The target is the His-Xaa-Ser system protein HxsD from Alteromonadales, or possibly one domain of it.

Target sequence: MILSLSKKRYSELVLRKALYWLESGCQWDIEENESEWLITFSCSQDDFVRCKCEFNKLLNDYYLREKIDSQTDDLKLAIIRKALKDLSKE

Starting antibody Fv: VH: QVQLQQSGAEVKKPGESLKISCKGSGYTFTNYDMGWVRQMPGKGLEWMGIIDPEDGLIRYSPSFQGQVTISADKSISTAYMQWSSLKASDTAMYYCARTNNTNSYSSSGPFDPYLAIWGQGTMVTVSS VL: DIQMTQSPSTLSASVGDRVTITCRASQSISSYLAWYQQKPGKAPKLLIYQASKLQSGVPSRFSGSESGTEFTLTISSLQPDDFATYYCQQYLKPPLTFGQGTKLEIK

A model of the two together, with the target as the first chain:
Amino acid sequence: MILSLSKKRYSELVLRKALYWLESGCQWDIEENESEWLITFSCSQDDFVRCKCEFNKLLNDYYLREKIDSQTDDLKLAIIRKALKDLSKE
Amino acid sequence: QVQLQQSGAEVKKPGESLKISCKGSGYTFTNYDMGWVRQMPGKGLEWMGIIDPEDGLIRYSPSFQGQVTISADKSISTAYMQWSSLKASDTAMYYCARTNNTNSYSSSGPFDPYLAIWGQGTMVTVSS
Amino acid sequence: DIQMTQSPSTLSASVGDRVTITCRASQSISSYLAWYQQKPGKAPKLLIYQASKLQSGVPSRFSGSESGTEFTLTISSLQPDDFATYYCQQYLKPPLTFGQGTKLEIK
């Protein structure tokens, strides 16, 4: 069973984190082409349905973490700059 | 200094419960995965499993699934391993080890779950 | 599971010798391999990650290389402090299996 994912949407880090935390009994391998990640699941059809469901949950979670991280970097810097400015006035 | 301080040696009887600890200091505990490794007397290293202390995700080696419980309390920067009923075959040295794999939003490198920082080990002896 | 087979199991050598320890993976693991050193009564210590990258603080006489599924740890000039047991570990995917170890002894 093969699952194809866009490299535009999913970084290698997100993909590997999601697969890494997948429960034991979900045997998988990663291949790639120029635009896609190709994930092969070597399991029964019942196990594949379960593994795909769990993988999609993990994938969405790590995708969201990466997206939030990129959006909050500037906010983190702004908070640090304000804290330093406030300390210097006292 | 990044340090992993494990709880002291334990001498137990079969059937008893046990919980051992691994306290991380000198770094942000929730930013890195924590692994556990068993070494039976005179034997090699065995990967037991790993925990993400940020969200509580746990993965066990198939050989240890259902045999032990891995957990963490991020409020006190401590990971745990627990047995509900010890067996003589659980006699071993147990190490916690921090990966170089970050859970934070700042990670931009490859996924690197190798074991960079090791605790001193907890010897567990189970005998009648 | 990915099996890691180390050779030799025991190696006897003298100070100043060049030694090599080999680890073979049962399938492709790319460069996702680490080497550890363990001295008696002590925790393991990371030496090499990504097959060939030296961990900070590790002496430059240690090096790692790979060819296909075969990985090699080399000590260019053996020092007294290097007599220990060495382990490889694949970290491509769980379970993150170790090799069985190579004990390096004084000849």

The structures and outcomes described here are all computed predictions, and none has been verified by measurement.

The first variant changes H:aspartate 33 to tyrosine, in CDR-H1, and ranks about the same as the starting design. (H: and L: mark the antibody's heavy and light chains, each numbered sequentially; target residues have no prefix.) The aspartate rests against Trp21, on a target helix. Tyrosine keeps that contact and adds a hydrogen bond to it, but this brings no clear gain. The starting design remains the template, the best design so far and the base for new substitutions.

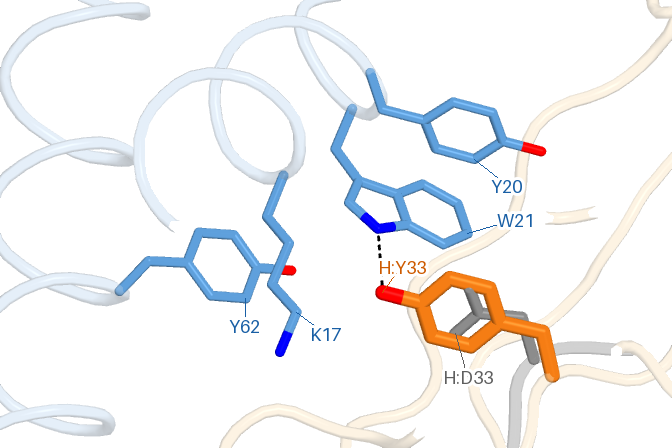
H:Asp33 to tyrosine near Lys17, Tyr20, Trp21 and Tyr62, with the old side chain in gray, the new one in orange and target residues in blue. In every panel, a dashed line is a polar contact in that particular model; some don't hold up in repeat predictions, and the text doesn't count them.

Changing H:glycine 109 to serine, in CDR-H3, is expected to help. Both residues only graze Leu13. The new contacts appear further along the loop, where H:Tyr105 now lies against Lys17, Tyr62 and Glu66. Serine allows fewer backbone shapes than glycine, so it may steady the loop in a way that seats this tyrosine. The variant becomes the template.

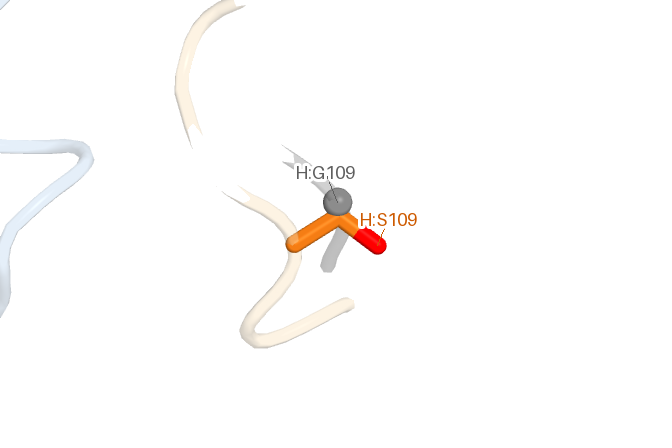
H:Gly109 to serine, with no target residue near enough to draw.

Next, H:aspartate 52 to serine in CDR-H2 is paired with H:asparagine 100 to glycine in CDR-H3, and the pair ranks worse. Position 52 touches Trp21 either way, while position 100 has no stable contact with the target before or after. The contacts do not explain the loss, and neither substitution can be singled out. The template stays.

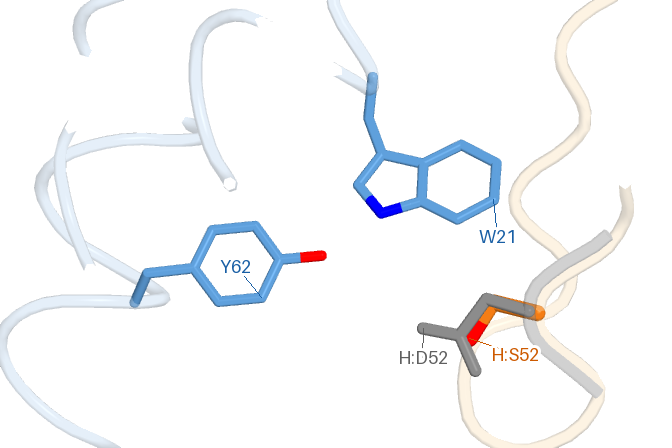
H:Asp52 to serine, with Trp21 and Tyr62.

H:aspartate 33 to tyrosine returns, now alongside H:Ser109, and predicted affinity rises. In this template the aspartate hardly reaches Trp21, whereas tyrosine lies against both Tyr20 and Trp21 and hydrogen bonds to the latter. H:Arg59 picks up Glu23 and L:Leu92 picks up Trp28, although H:Ile50 and H:Arg59 lose contacts with Tyr20, and H:Tyr105 leaves Tyr62. The ring probably fills space that is poorly occupied in this pose, which shows how a substitution's value can depend on its background. It joins the template.

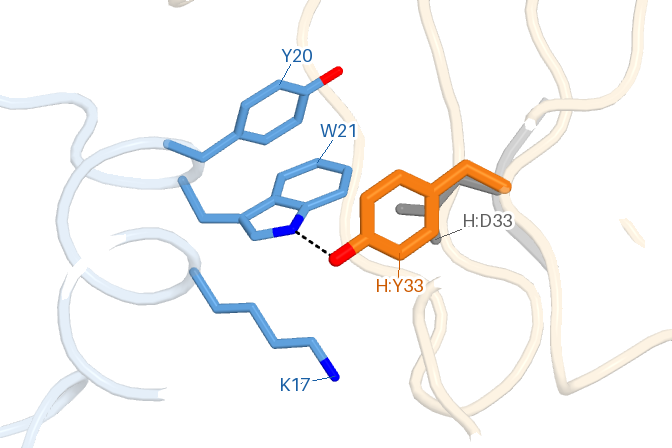
H:Asp33 to tyrosine, with Lys17, Tyr20 and Trp21.

With H:asparagine 103 to lysine, in CDR-H3, the result is a predicted loss. The asparagine just brushes Lys17, while the lysine brings a positive charge close to Arg65. Repulsion from this basic patch is the likely cause, and the asparagine is kept.

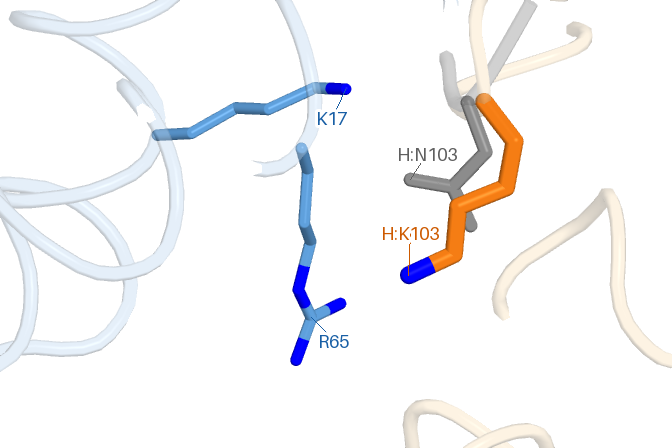
H:Asn103 to lysine, with Lys17 and Arg65.

Two CDR-L1 substitutions, L:glutamine 27 to serine and L:tyrosine 32 to histidine, leave the ranking about where it was. Position 27 only skims the target's own Gln27 in either form. L:Tyr32 rests on Arg16 and hydrogen bonds to it, but the smaller histidine scarcely reaches it. New contacts from H:Asp55 to Arg65 and from H:Arg59 to the Trp21 backbone may compensate. Neither substitution is carried forward.

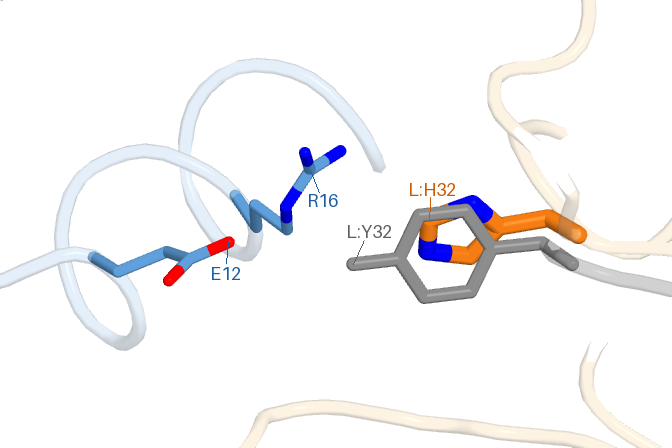
L:Tyr32 to histidine, with Glu12 and Arg16.

The variant carrying H:tyrosine 105 to arginine, in CDR-H3, is expected to be a much weaker binder. The tyrosine spans Leu13, Arg65, Glu66 and Asp69 and hydrogen bonds to Lys17. Arginine retains only the contact with Asp69, and elsewhere the salt bridge from H:Glu54 to Arg65 is among the losses. Nearby acids might seem to invite a positive charge, but the site also holds Lys17 and Arg65, and a broad, neutral ring appears to suit that mixture far better. The tyrosine stays.

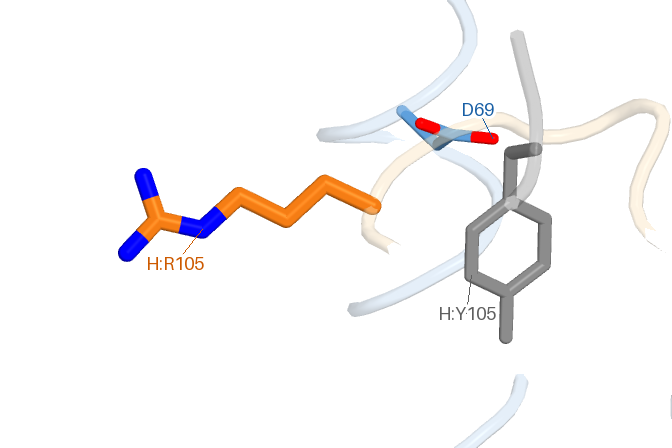
H:Tyr105 to arginine beside Asp69, with the old binder laid onto the new pose.

Substituting H:proline 113 to methionine, also in CDR-H3, is expected to hurt. Both side chains sit against Tyr20, but the surroundings shift. H:Tyr33 loses Tyr20 as H:Ile50 and H:Arg59 gain it, and the H:Glu54 salt bridge disappears. Proline's rigid ring may hold the loop in a shape that a flexible chain cannot maintain. The template is unchanged.

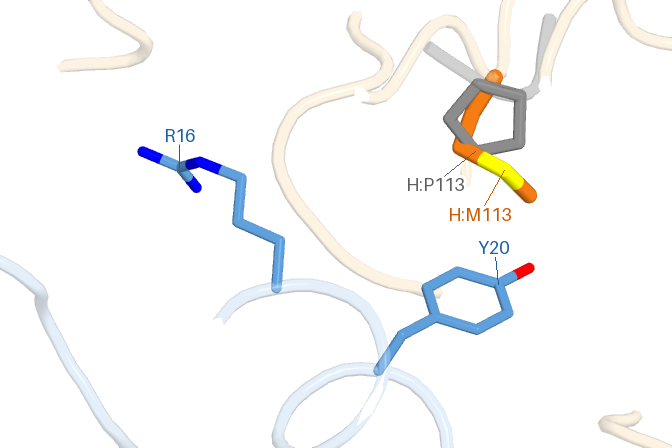
H:Pro113 to methionine, with Arg16 and Tyr20.

In CDR-H2, H:leucine 57 to isoleucine makes no clear difference to predicted affinity. Either isomer offers Trp21 a hydrophobic surface of similar size, and nearby H:Arg59 simply moves a backbone hydrogen bond from Leu22 to Trp21. The leucine is retained.

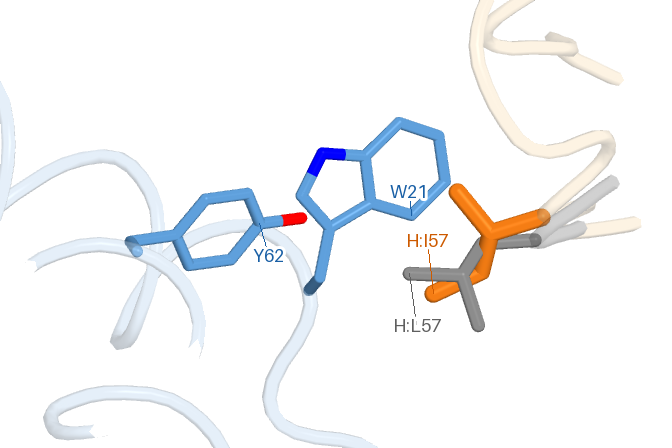
H:Leu57 to isoleucine, with Trp21 and Tyr62.

A variant combining L:leucine 92 to valine and L:leucine 96 to tyrosine, both in CDR-L3, ranks far worse. In the template these leucines touch Trp28, on a target strand, and Tyr20, respectively. The variant cannot be placed on the target with confidence, so its contacts are unknown. Valine might fall short of Trp28, or tyrosine might crowd Tyr20, but these are guesses. The pair is dropped.

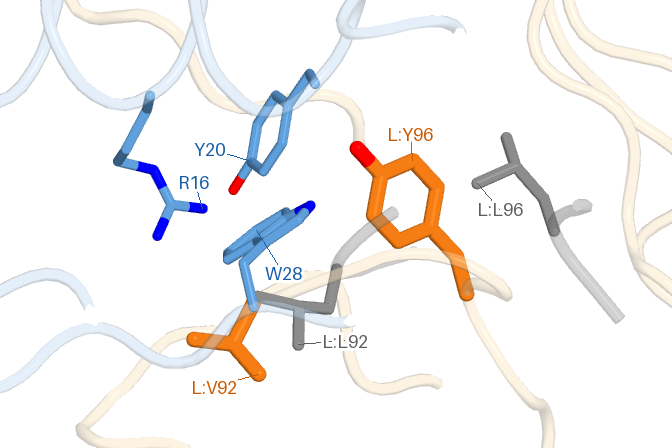
L:Leu92 to valine and L:Leu96 to tyrosine, with Arg16, Tyr20 and Trp28.

Pairing H:arginine 59 to isoleucine in CDR-H2 with L:tyrosine 91 to phenylalanine in CDR-L3 gives a large predicted loss. The arginine lies along Trp21 and Glu23 and hydrogen bonds to the backbone of Leu22, in a target loop. Isoleucine touches Tyr20 and Trp21 but cannot make that bond. Position 91 goes from grazing Arg16 and Tyr20 to hydrogen bonding with them through its backbone. Losing the arginine's polar reach is a plausible cause, though the two effects cannot be separated. The template stands.

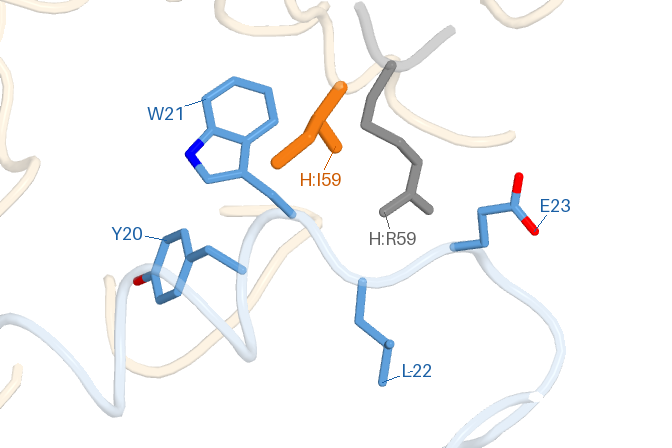
H:Arg59 to isoleucine, with Tyr20, Trp21, Leu22 and Glu23.

When H:tyrosine 33 to valine is combined with H:aspartate 55 to glutamate, in CDR-H2, predicted affinity falls sharply. Valine still touches Trp21 but gives up the hydrogen bond and the contact with Tyr20. At position 55, either acid forms a salt bridge with Arg65 and sits near the like charge of Asp61, although with the longer glutamate present, neighboring H:Glu54 loses its own bridge. The earlier gain from tyrosine makes its removal the likelier cause, but both substitutions could contribute. Neither is kept.

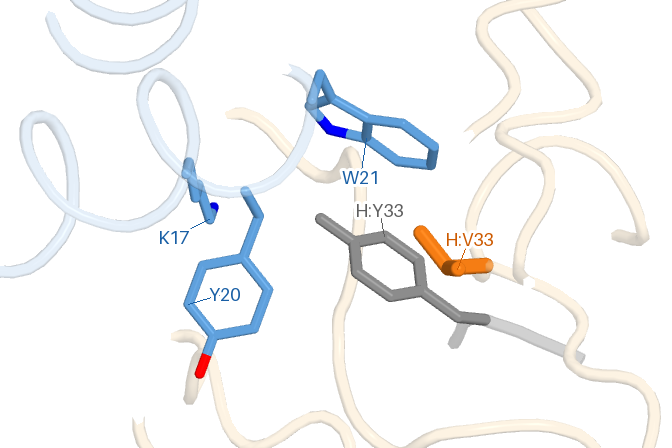
H:Tyr33 to valine, with Lys17, Tyr20 and Trp21.

Changing H:proline 113 to lysine ranks far worse than the template. The proline rests on Tyr20, while the lysine variant has no reliable pose to inspect. Like methionine, lysine removes the ring's constraint on the backbone. It may also put a positive charge near Arg16, which could account for the larger drop. Proline stays.

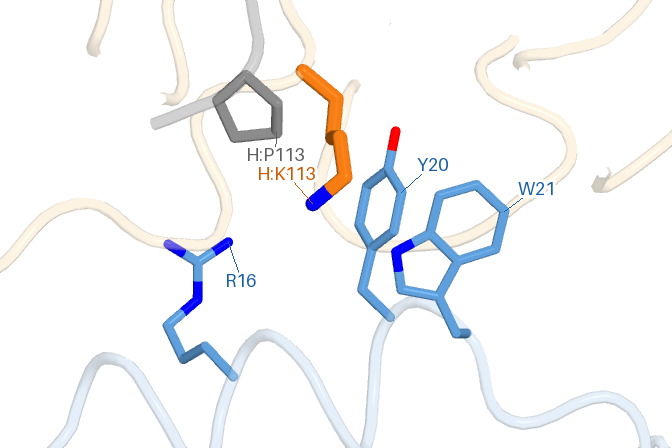
H:Pro113 to lysine near Arg16, Tyr20 and Trp21, with the variant laid onto the earlier design's pose.

Back in CDR-H3, H:serine 106 to histidine is expected to neither help nor hurt. The serine makes only glancing contact with Asp69 and Asp73, both on a target helix. Histidine hydrogen bonds to Asp69 through its side chain and backbone, and leans on Asp73. Such bonds may do little more than replace bonds to water, and the serine remains.

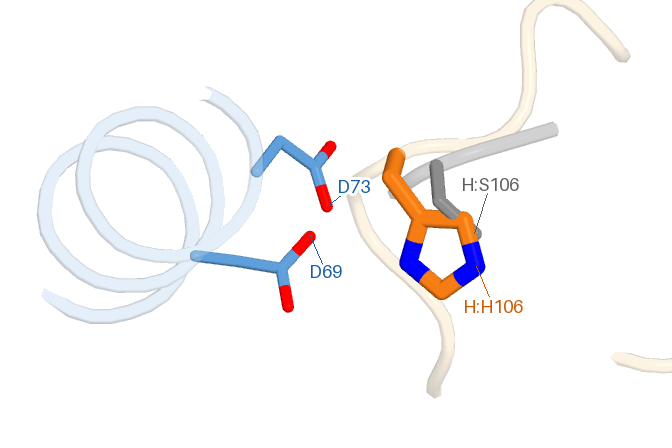
H:Ser106 to histidine, with Asp69 and Asp73.

At the same position, H:serine 106 to arginine also ranks level with the template. Despite its complementary charge, arginine hardly engages Asp69 or Asp73 and forms no salt bridge. With three quite different side chains faring alike, this position appears to contribute little. The template keeps its serine.

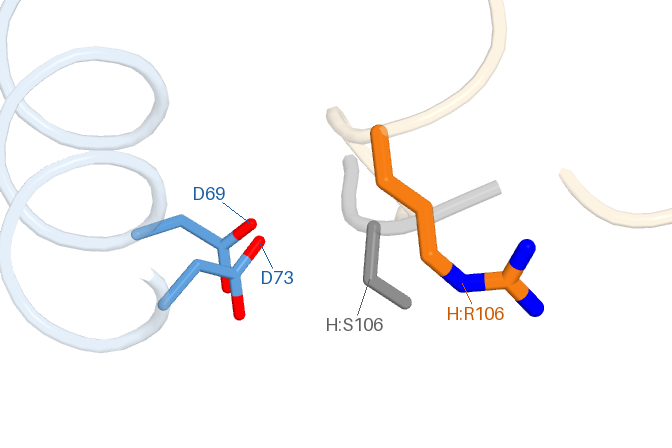
H:Ser106 to arginine, with Asp69 and Asp73.

The variant with H:threonine 102 to histidine in CDR-H3 and L:leucine 96 to aspartate in CDR-L3 is expected to be a stronger binder. Position 102 loses a backbone hydrogen bond to Lys17 and now barely meets it. At position 96, aspartate keeps leucine's contact with Tyr20 and adds a hydrogen bond, as a carboxylate can with a tyrosine hydroxyl. H:Ile50 and H:Arg59 also engage Tyr20 as H:Tyr33 leaves it, and L:Tyr32 bonds to Glu12. The aspartate's bond is an appealing explanation, but neither substitution is tested alone. Both enter the template.

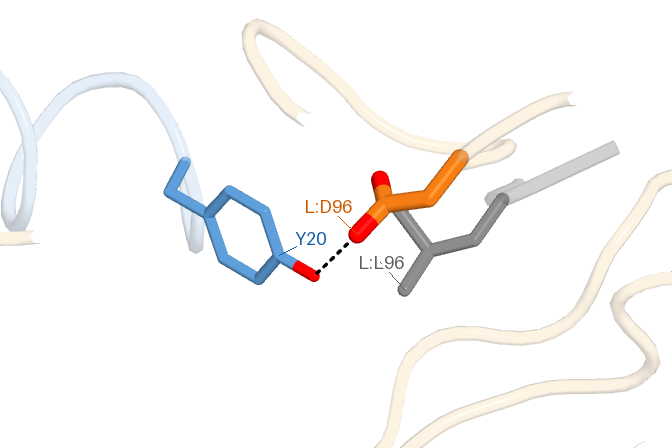
L:Leu96 to aspartate, with Tyr20.

With H:serine 107 to threonine, in CDR-H3, predicted affinity is essentially unchanged. The serine brushes Glu66 and the threonine has no lasting target contact, so the extra methyl group seems to have nothing to act on. The substitution is not kept.

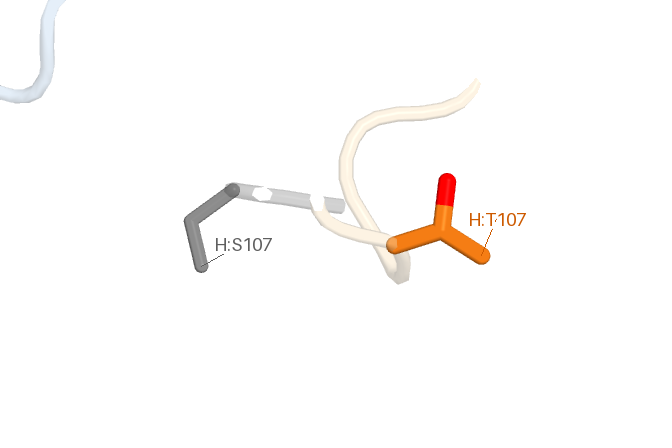
H:Ser107 to threonine, with the old binder laid onto the new pose and no target residue near enough to draw.

The best design overall carries H:Tyr33, H:His102, H:Ser109 and L:Asp96. It ranks far better than the starting design, and its interface is predicted with moderate confidence.

Final sequence: VH: QVQLQQSGAEVKKPGESLKISCKGSGYTFTNYYMGWVRQMPGKGLEWMGIIDPEDGLIRYSPSFQGQVTISADKSISTAYMQWSSLKASDTAMYYCARTNNHNSYSSSSPFDPYLAIWGQGTMVTVSS VL: DIQMTQSPSTLSASVGDRVTITCRASQSISSYLAWYQQKPGKAPKLLIYQASKLQSGVPSRFSGSESGTEFTLTISSLQPDDFATYYCQQYLKPPDTFGQGTKLEIK

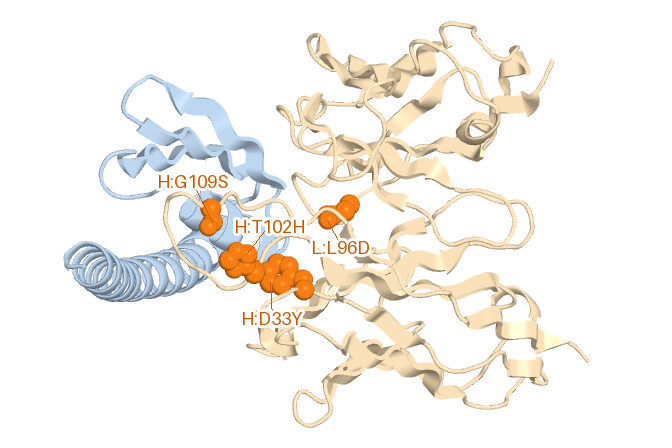
The whole final complex, with the target in pale blue, the binder in pale orange and side chains that differ from the start as orange spheres.

The predictions favor a binder that surrounds the target's Tyr20 and Trp21 with close packing and well-placed hydrogen bonds. Trp21 takes a tyrosine at H:33 and aliphatic side chains at H:50 and H:57, with leucine or isoleucine serving at the latter. Tyr20 is met by H:Phe111, H:Pro113, L:Pro94 and a hydrogen bond acceptor at L:96, though that aspartate's benefit is seen only together with H:His102. A long, polar H:Arg59 reaches the target backbone beside these rings.

Around this center, the models favor a neutral aromatic ring at H:105, spanning Lys17, Tyr62, Arg65, Glu66 and Asp69, with serine preferred to glycine at H:109. In the final model, acids meet the target's arginines, H:Asp55 at Arg65 and H:Asp112 at Arg16, while L:Leu92 and L:Lys93 cover Trp28 and the lysine pairs with Asp29.

The predictions argue against positive charges at H:103, H:105 and H:113, and against trading H:Pro113 for a flexible side chain. Shrinking H:Tyr33, removing H:Arg59 and enlarging L:96 also look risky, although each is tested only as part of a pair. The changes tried at H:106 and H:107 offer no predicted advantage.